The target is a blue (type 1) copper domain-containing protein from Bdellovibrionota, shown here as a sequence that may be one domain of it. Proteins of this family typically carry electrons by means of a bound copper ion.

Target sequence: MNRLFVLALFSAFSVSTHAKTVNMVQAAKAFLGDITDEQASVAYDDPTIEEENKVSELKLKVGDKIKFMNRDEVSHNVSAIESKKKLFDVALQEPGAKNDREIELKQKGTFEVQCAIHPKMKIKLVVE

The binder is a 75-residue helical minibinder.

Starting design, the first parent: QTEFEKYADEFVDELKEYFDKEFFKENSEEVREIAKNLIEYQSKVTGESAKEVFQKLKEEKPPQYAKAIKKEVLQ

Here is the predicted structure of the unmutated complex.
Amino acid sequence: MNRLFVLALFSAFSVSTHAKTVNMVQAAKAFLGDITDEQASVAYDDPTIEEENKVSELKLKVGDKIKFMNRDEVSHNVSAIESKKKLFDVALQEPGAKNDREIELKQKGTFEVQCAIHPKMKIKLVVE
Amino acid sequence: QTEFEKYADEFVDELKEYFDKEFFKENSEEVREIAKNLIEYQSKVTGESAKEVFQKLKEEKPPQYAKAIKKEVLQ
């Protein structure tokens, strides 16, 4: 194998051409999944956005990213756990776009995503 | 009294100045229960003790916790 071939293989680990970023919006103490930035900006004031985009499950892949967008009137934290495995723990996130956060999904599994303050605010996250 | 109950009481003491006095008088038991559940859940998530979780919550934004808890009580 040529030395150039080895370098190309290492470059492939730094980029996933199929990775995507999915917006996960916290509004009205619910998770709204895979909605546009435009929909997120009006979600608090438009109950049809909540009704049309409230999800019970998201299916993503290792390497995908979630953008956490708090568009509620109160702060939320967001944790994802499968039994004792923690996928992520987003600390208390205040409302507003300046507080948006991204995380990369690094583990396969089926996780329960929940706010600790508002336990009825939960969603299933399947990472393949 | 469990450690979670102890540190829930201490966290409620940190929060009570951010509630209206009438709201807290009427809802203090619900506020305490939510604080206890929060500490228990975060301890499960992080593996930290009730004390360690409480110390982190105390250093975060107490007014924002109070506002979020009030919304849970009133829903």
């Amino acid at each position: 194998m040529n030395r150039l071939f080895v370098l190309a293989l290492f470059s492939a680990f730094s980029v996933s051409t199929h990775a995507k970023t999915v917006n996960m919006v916290q509004a009205a103490k619910a998770f709204l999944g895979d909605i546009t930035d435009e929909q997120a900006s009006v979600a608090y004031d438009d109950p049809t956005i909540e009704e049309e985009n409230k999800v019970s499950e998201l299916k993503l892949k290792v390497g995908d990213k979630i953008k956490f967008m708090n568009r509620d009137e109160v702060s939320h934290n967001v944790s994802a756990i499968e039994s004792k495995k923690k996928l992520f723990d987003v600390a208390l996130q205040e409302p507003g776009a300046k507080n948006d956060r991204e995380i990369e999904l690094k583990q396969k599994g089926t996780f329960e995503v929940q706010c600790a303050i508002h336990p009825k605010m939960k969603i299933k996250l399947v990472v393949e | 009294q469990t450690e979670f109950e102890k540190y829930a009481d201490e966290f409620v003491d940190e929060l009570k100045e951010y509630f209206d006095k009438e709201f807290f008088k009427e809802n203090s038991e619900e506020v305490r229960e939510i604080a206890k559940n929060l500490i228990e859940y975060q301890s499960k998530v992080t593996g930290e003790s009730a004390k360690e979780v409480f110390q982190k919550l105390k250093e975060e934004k107490p007014p924002q916790y109070a506002k979020a808890i009030k919304k849970e009580v009133l829903q």

Every structure and every better-or-worse call below comes from computation; none has been tested at the bench.

In the starting model, helices 2 and 4 of the binder carry most of the interface. On helix 2, Leu38 rests against the target's Ala116 and Ile117, Tyr41 covers Ile81, Gln114 and Ala116, Gln42 hydrogen-bonds to Asn77, and Val45 sits among Ser79, Ile81, Lys86 and Asp89. In a loop, the binder's Lys61 forms a salt bridge with the target's Glu94. On helix 4, Tyr65 lies on Leu92 and Ile117, Ala68 touches Val74 and Ile117, Lys71 pairs with Asp72, and Glu72 pairs with Lys29.

The first candidate carries I34L + Y41Q + K67E. It scores far below the parent in silico, and the parent stays. In the parent, Ile34 only grazes the target's Ile117, Tyr41 covers Ile81, Gln114 and Ala116, and Lys67 hydrogen-bonds to the backbone of Glu73 while touching Val74. The model finds no dependable placement for the variant, so its new contacts cannot be read. K67E may hurt by setting a negative charge near the target's Glu73, but the three edits are not separated.

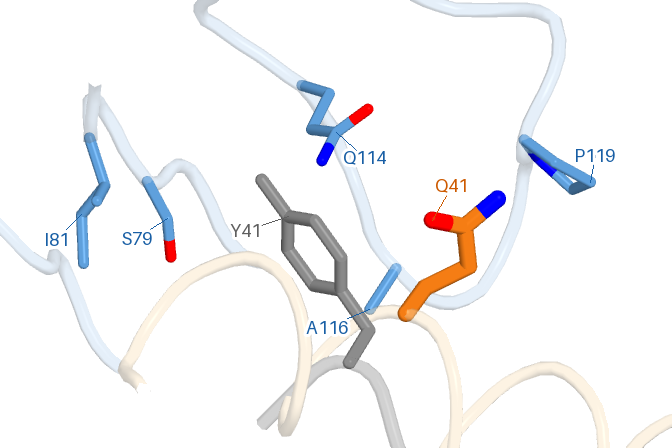
Close-up of Y41Q, with the old side chain gray, the new one orange, and the target's Ser79, Ile81, Gln114, Ala116 and Pro119 blue. The close-ups each come from a single predicted structure, whose polar contacts are dashed; the text follows the consensus of the predictions, so the two can differ.

The next candidate combines L38M + A68F. The modelled interface deteriorates badly, and neither edit is kept. Leu38 on helix 2 lies on the target's Ala116 and Ile117; Ala68 on helix 4 touches Val74 and Ile117, and its backbone hydrogen-bonds to His118. The variant has no trustworthy pose. Phenylalanine is much larger than alanine, so crowding at position 68 is a possible cause, though L38M could share the blame.

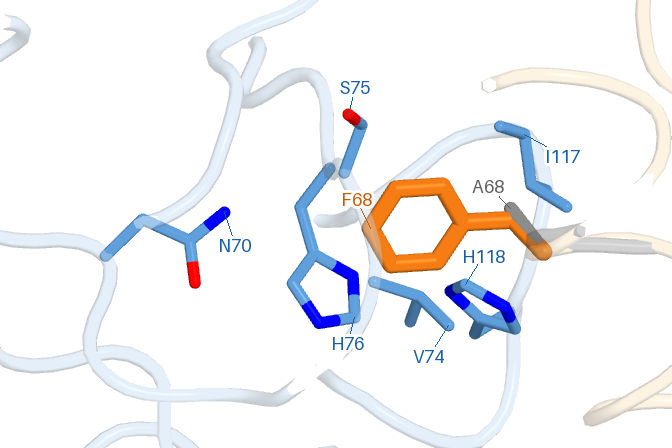
Close-up of A68F, the variant laid onto the parent's pose, with the target's Asn70, Val74, Ser75, His76, Ile117 and His118.

Q42Y is tried alone. It underperforms the parent in silico, and glutamine is retained. Gln42, on helix 2, hydrogen-bonds to the target's Asn77 and rests on Ala116. Tyrosine is bulkier and lacks glutamine's amide, which may cost it this polar contact; the model offers no reliable view of what replaces it.

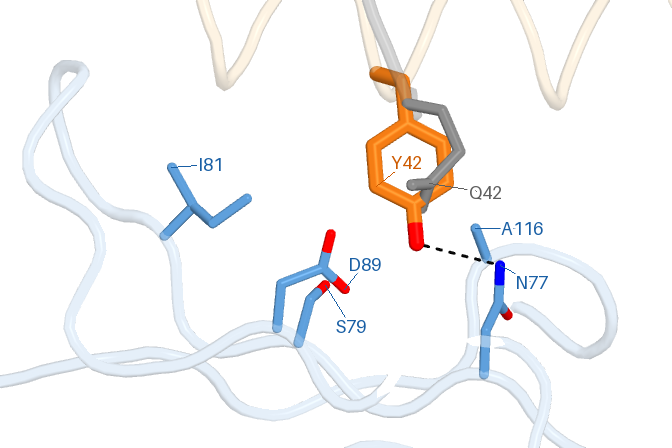
Close-up of Q42Y, with the target's Asn77, Ser79, Ile81, Asp89 and Ala116.

Y41L + E72W goes in as a pair. The candidate scores below the parent, which carries on unchanged. Tyr41 spans the target's Ile81, Gln114 and Ala116, while Glu72 on helix 4 makes a salt bridge with Lys29 and touches His118. Tryptophan has no negative charge to offer Lys29, a likely loss. With the variant's pose unresolved, the share owed to Leu41 stays unknown.

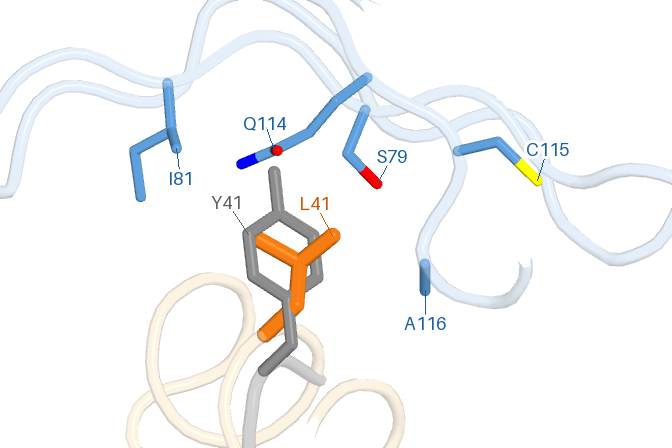
Close-up of Y41L, with the target's Ser79, Ile81, Gln114, Cys115 and Ala116.

Q42L + Y65F follows. In silico it falls far short of the parent, and both edits are dropped. Gln42 brings its hydrogen bond to the target's Asn77; Tyr65 on helix 4 lies against Leu92 and Ile117. Leucine cannot make the hydrogen bond to Asn77, which may matter. Phenylalanine keeps the aromatic ring, and the known contacts do not show why losing the hydroxyl would hurt, if it does.

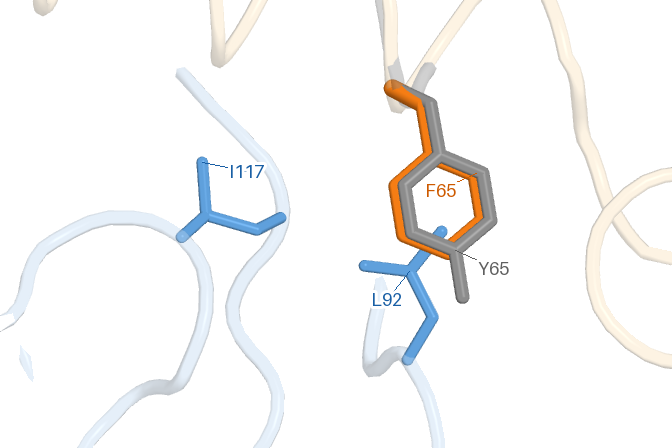
Close-up of Y65F, the variant laid onto the parent's pose, with the target's Leu92 and Ile117.

A8G + A68S is the next candidate. The modelled interface improves, and both edits enter the parent. Position 8, on helix 1, has no lasting target contact before or after. At position 68, alanine's touch on the target's Val74 gives way to a serine side-chain hydrogen bond to the backbone of Ser75; the contact with Ile117 and the backbone hydrogen bond to His118 remain. The small, polar serine probably suits this spot, though A8G is not tested apart from it.

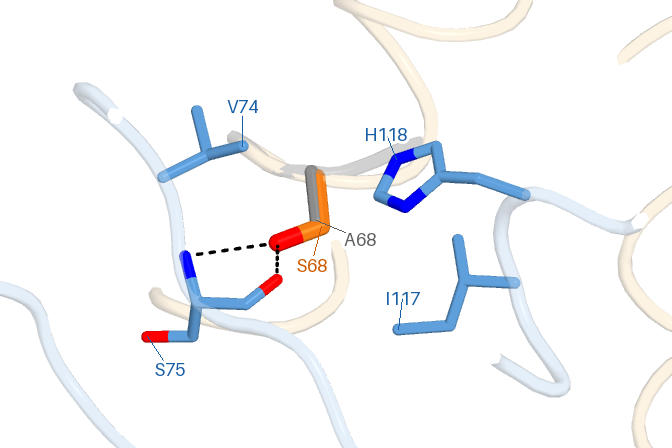
Close-up of A68S, with the target's Val74, Ser75, Ile117 and His118.

L38Q + Y65L is set against the new parent. It scores far below, and neither edit is carried forward. Leu38 meets the target's Ala116 and Ile117, and Tyr65 meets Leu92 and Ile117. Glutamine puts a polar group where leucine had nonpolar company, a plausible penalty. Y65L also removes an aromatic ring, and without a credible pose the two effects cannot be divided.

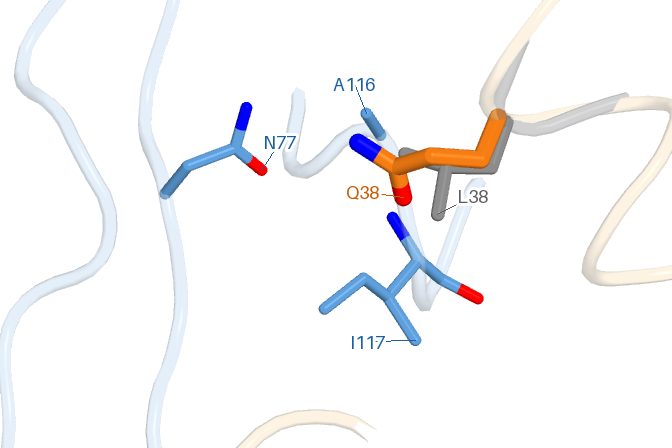
Close-up of L38Q, the variant laid onto the parent's pose, with the target's Asn77, Ala116 and Ile117.

K61N + K67W + E72H changes three residues together. The computed result is far worse, so the parent holds. Lys61 pairs with the target's Glu94, Lys67 hydrogen-bonds to the backbone of Glu73 and touches Val74, and Glu72 now rests on His118 without its earlier salt bridge to Lys29. Asparagine is uncharged and cannot keep the salt bridge to Glu94, one likely cost among three untangled changes. The variant's own contacts are too uncertain to use.

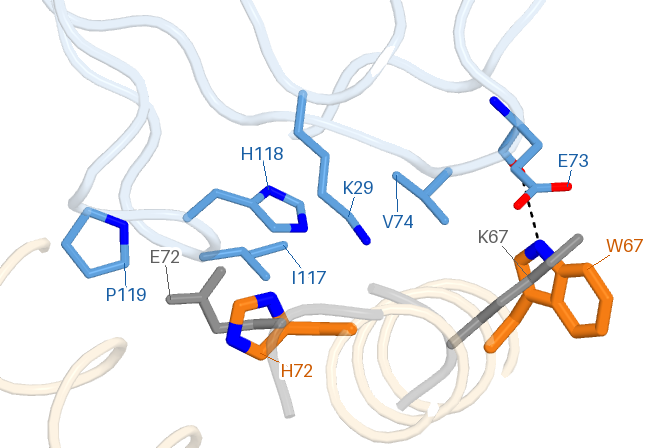
Close-up of E72H and K67W, with the target's Lys29, Glu73, Val74, Ile117, His118 and Pro119.

Y41R is a single edit on helix 2. It outperforms the parent by a wide margin in silico and becomes part of it. In the preceding model, Tyr41 rests on the target's Gln114 and Ala116. Arg41 keeps both, adds Ile81, hydrogen-bonds to Ser79 and Gln114 as well as to the backbone of Ser79, and forms a salt bridge with Glu112. Gln42 loses its contact with Ala116. A positive charge facing Glu112 is the likeliest reason for the predicted gain.

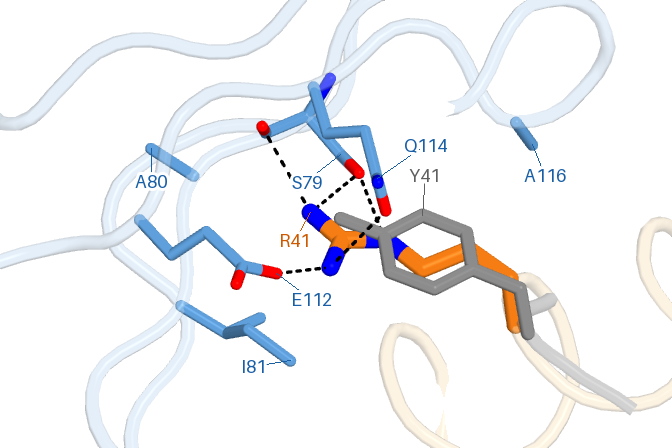
Close-up of Y41R, with the target's Ser79, Ala80, Ile81, Glu112, Gln114 and Ala116.

E60A + E72Q comes next. The candidate does far worse than the parent in the predictions and is set aside. Glu60, in a loop, makes only slight contact with the target's Ala91 and Leu92; Glu72 rests on His118. Glutamine is close to glutamate in size but neutral, so the missing negative charge near Lys29 may count even without a salt bridge in the parent's model. E60A may contribute too, and no firm pose settles it.

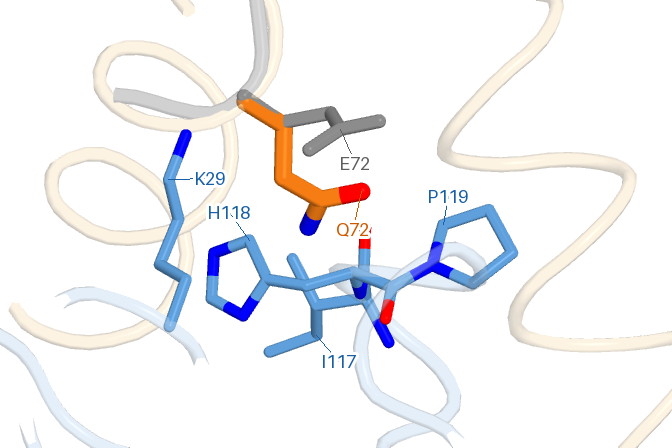
Close-up of E72Q, the variant laid onto the parent's pose, with the target's Lys29, Ile117, His118 and Pro119.

S68M + K71Y changes two helix 4 residues. The modelled interface deteriorates sharply, and the parent keeps Ser68 and Lys71. Here the variant's contacts are readable. Met68 reaches the target's Val74, Ser75, His76, Leu92, Ile117 and His118 but gives up serine's side-chain hydrogen bond to the backbone of Ser75. Tyr71 trades lysine's salt bridge with Asp72 for a hydrogen bond. Elsewhere, Gln64 gains contacts with Ser75 and Leu92, while Arg41 loses its hydrogen bond to Gln114, Lys61 its packing on Glu94, and Lys67 its hydrogen bond to the backbone of Glu73. Wider contact does not offset these polar losses in the prediction.

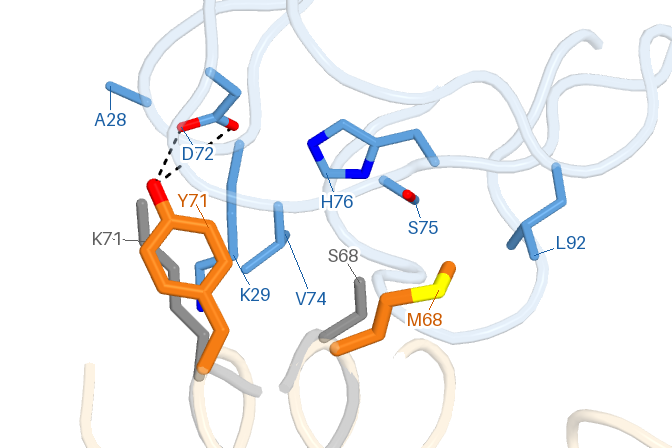
Close-up of S68M and K71Y, with the target's Ala28, Lys29, Asp72, Val74, Ser75, His76 and Leu92.

R41K + E72R + Q75H is another triple. It ranks far below the parent in silico, and all three edits are left out. Arg41 holds Ser79, Gln114 and Glu112 of the target, Glu72 touches His118, and Gln75, in a loop, hydrogen-bonds to Lys29. Lysine keeps the positive charge at position 41, so charge loss there cannot be the explanation; Arg72, however, places a positive charge near Lys29, which may repel it. The pose is too doubtful to say more.

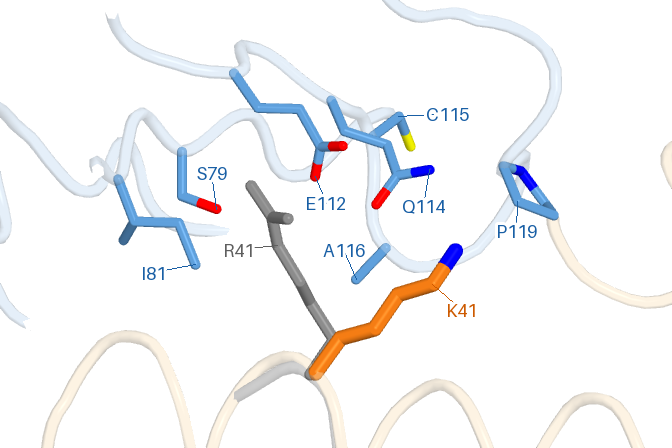
Close-up of R41K, the variant laid onto the parent's pose, with the target's Ser79, Ile81, Glu112, Gln114, Cys115, Ala116 and Pro119.

K21S + R41Q + S68A is tried together. The computed interface is far worse than the parent's, which stays in place. Lys21, on helix 2, has no lasting target contact. Gln41 is neutral and cannot form arginine's salt bridge with the target's Glu112, while Ala68 cannot make serine's side-chain hydrogen bond to the backbone of Ser75. Either loss could contribute; the model gives no solid picture of the variant.

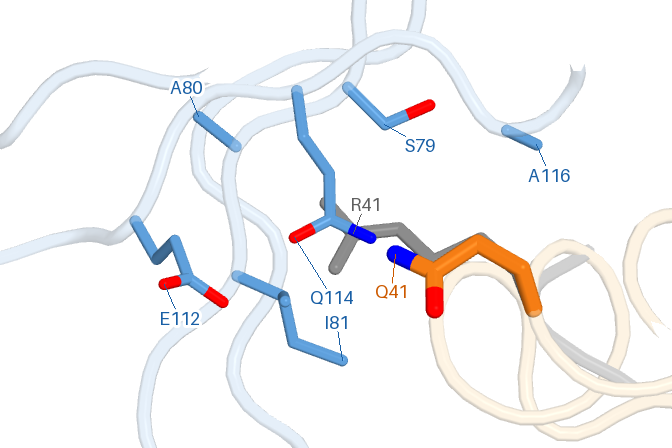
Close-up of R41Q, with the target's Ser79, Ala80, Ile81, Glu112, Gln114 and Ala116.

K67N + S68I alters neighbors on helix 4. By prediction it trails the parent by a large margin, so Lys67 and Ser68 remain. Both side chains hydrogen-bond to the target's backbone, Lys67 at Glu73 and Ser68 at Ser75. Isoleucine has no polar side-chain group to keep the second bond, a probable cost. Asn67 is shorter and uncharged, but its effect is not isolated, and the new arrangement is unclear.

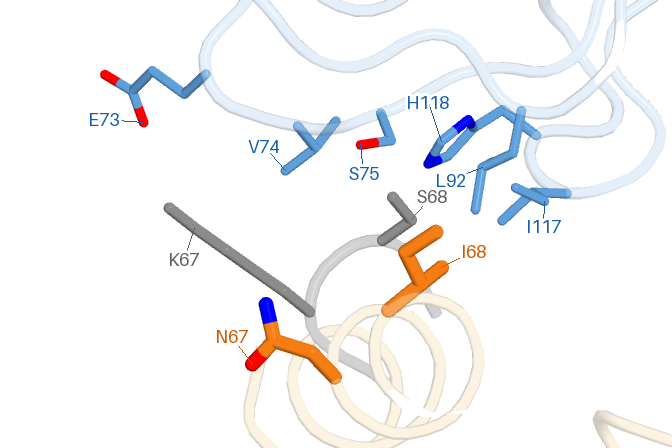
Close-up of S68I and K67N, with the target's Glu73, Val74, Ser75, Leu92, Ile117 and His118.

I34T is tested alone. It scores below the parent, and isoleucine stays. Both residues make only marginal contact with the target's Ile117, though threonine is more polar and may suit that neighbor less. Other contacts shift: Arg41 loses its hydrogen bonds to Ser79 and its contact with Ile81, while gaining a hydrogen bond to the backbone of Ala116 and a contact with Pro119. Gln42 gains a hydrogen bond to Asn77.

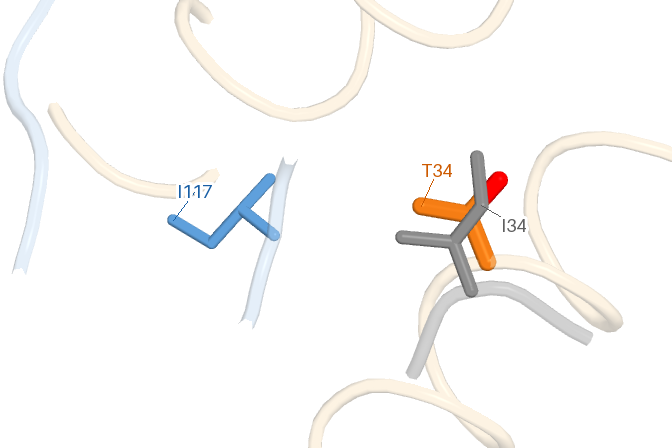
Close-up of I34T, with the target's Ile117.

R41H is also a single edit. The modelled interface deteriorates greatly, and the parent keeps arginine. His41 still hydrogen-bonds to the target's Ser79 and touches Gln114 and Ala116, but the salt bridge with Glu112, the hydrogen bond to Gln114 and the contact with Ile81 are gone. Gln42 gains a hydrogen bond to Asn77. Histidine is smaller and usually less positively charged than arginine, which fits the lost salt bridge.

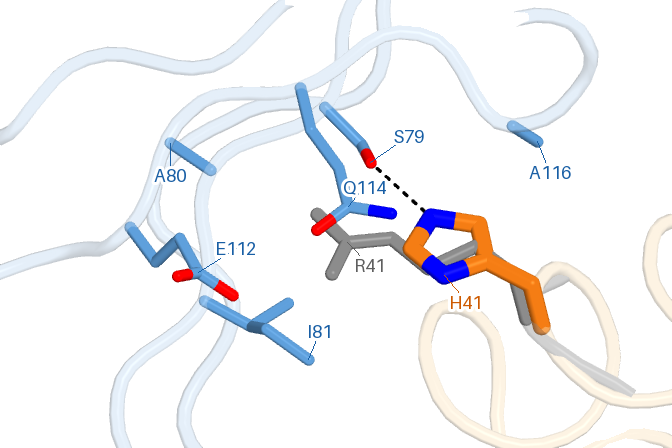
Close-up of R41H, with the target's Ser79, Ala80, Ile81, Glu112, Gln114 and Ala116.

Q55E + E59A + K71S forms the next candidate. It outperforms the parent in silico, and all three edits are adopted. Positions 55 and 59, on helix 3, have no lasting target contact before or after. At position 71, serine keeps the backbone hydrogen bond to the target's Lys29 and the contact with Val74 but loses lysine's salt bridge with Asp72. Removing a positive charge beside Lys29 may ease repulsion, though the helix 3 edits could also contribute.

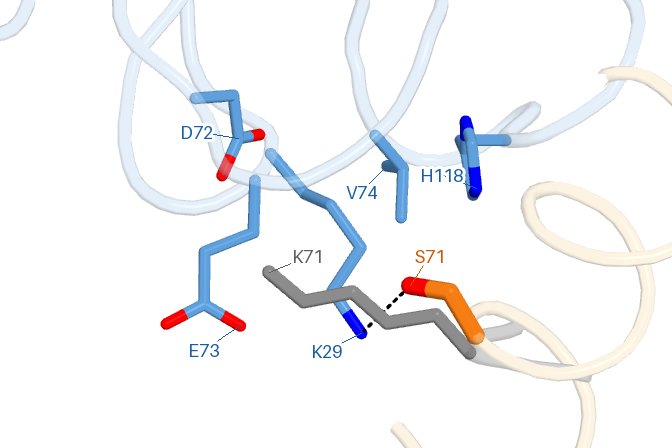
Close-up of K71S, with the target's Lys29, Asp72, Glu73, Val74 and His118.

That parent is the best design overall, predicted to be far better than the start. It carries A8G, Y41R, Q55E, E59A, A68S and K71S.

Final design: QTEFEKYGDEFVDELKEYFDKEFFKENSEEVREIAKNLIERQSKVTGESAKEVFEKLKAEKPPQYAKSIKSEVLQ

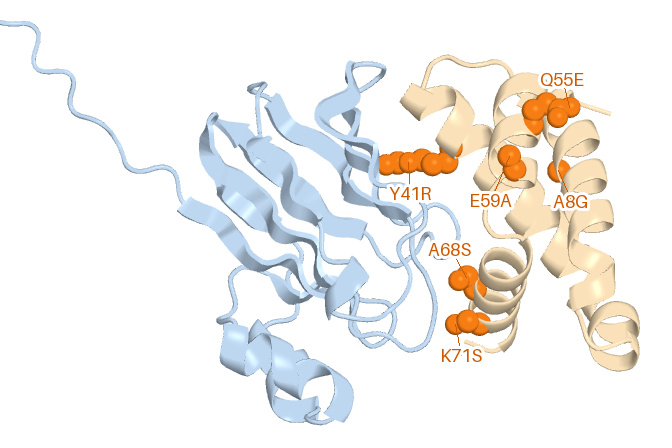
The whole final complex, with the target pale blue, the binder pale orange, and the side chains that differ from the start shown as orange spheres.

The predictions favor a binder that puts arginine at position 41, facing the target's Glu112, Ser79 and Gln114. This is the best-supported lesson: Y41R gains alone and R41H loses alone, while lysine and glutamine fail only in company. Position 68 favors a small polar side chain. Serine wins alongside a change far from the interface, and alanine, phenylalanine, methionine and isoleucine all appear in losing combinations.

Around these, the final model keeps nonpolar Leu38 on Ala116 and Ile117, Val45 by Ile81, and aromatic Tyr65 on Leu92 and Ile117. Lys61 answers Glu94, and Lys67 reaches the backbone of Glu73. Glu72 is best left negative near Lys29 and His118, since every replacement tried there loses, always in company. Position 71 tolerates a small serine, with its credit still shared. Gln42 is better not enlarged to tyrosine, and Ile34 better not made threonine. What the predictions advise against is bulk at position 68, loss of arginine at 41, and trading specific polar contacts for sheer coverage.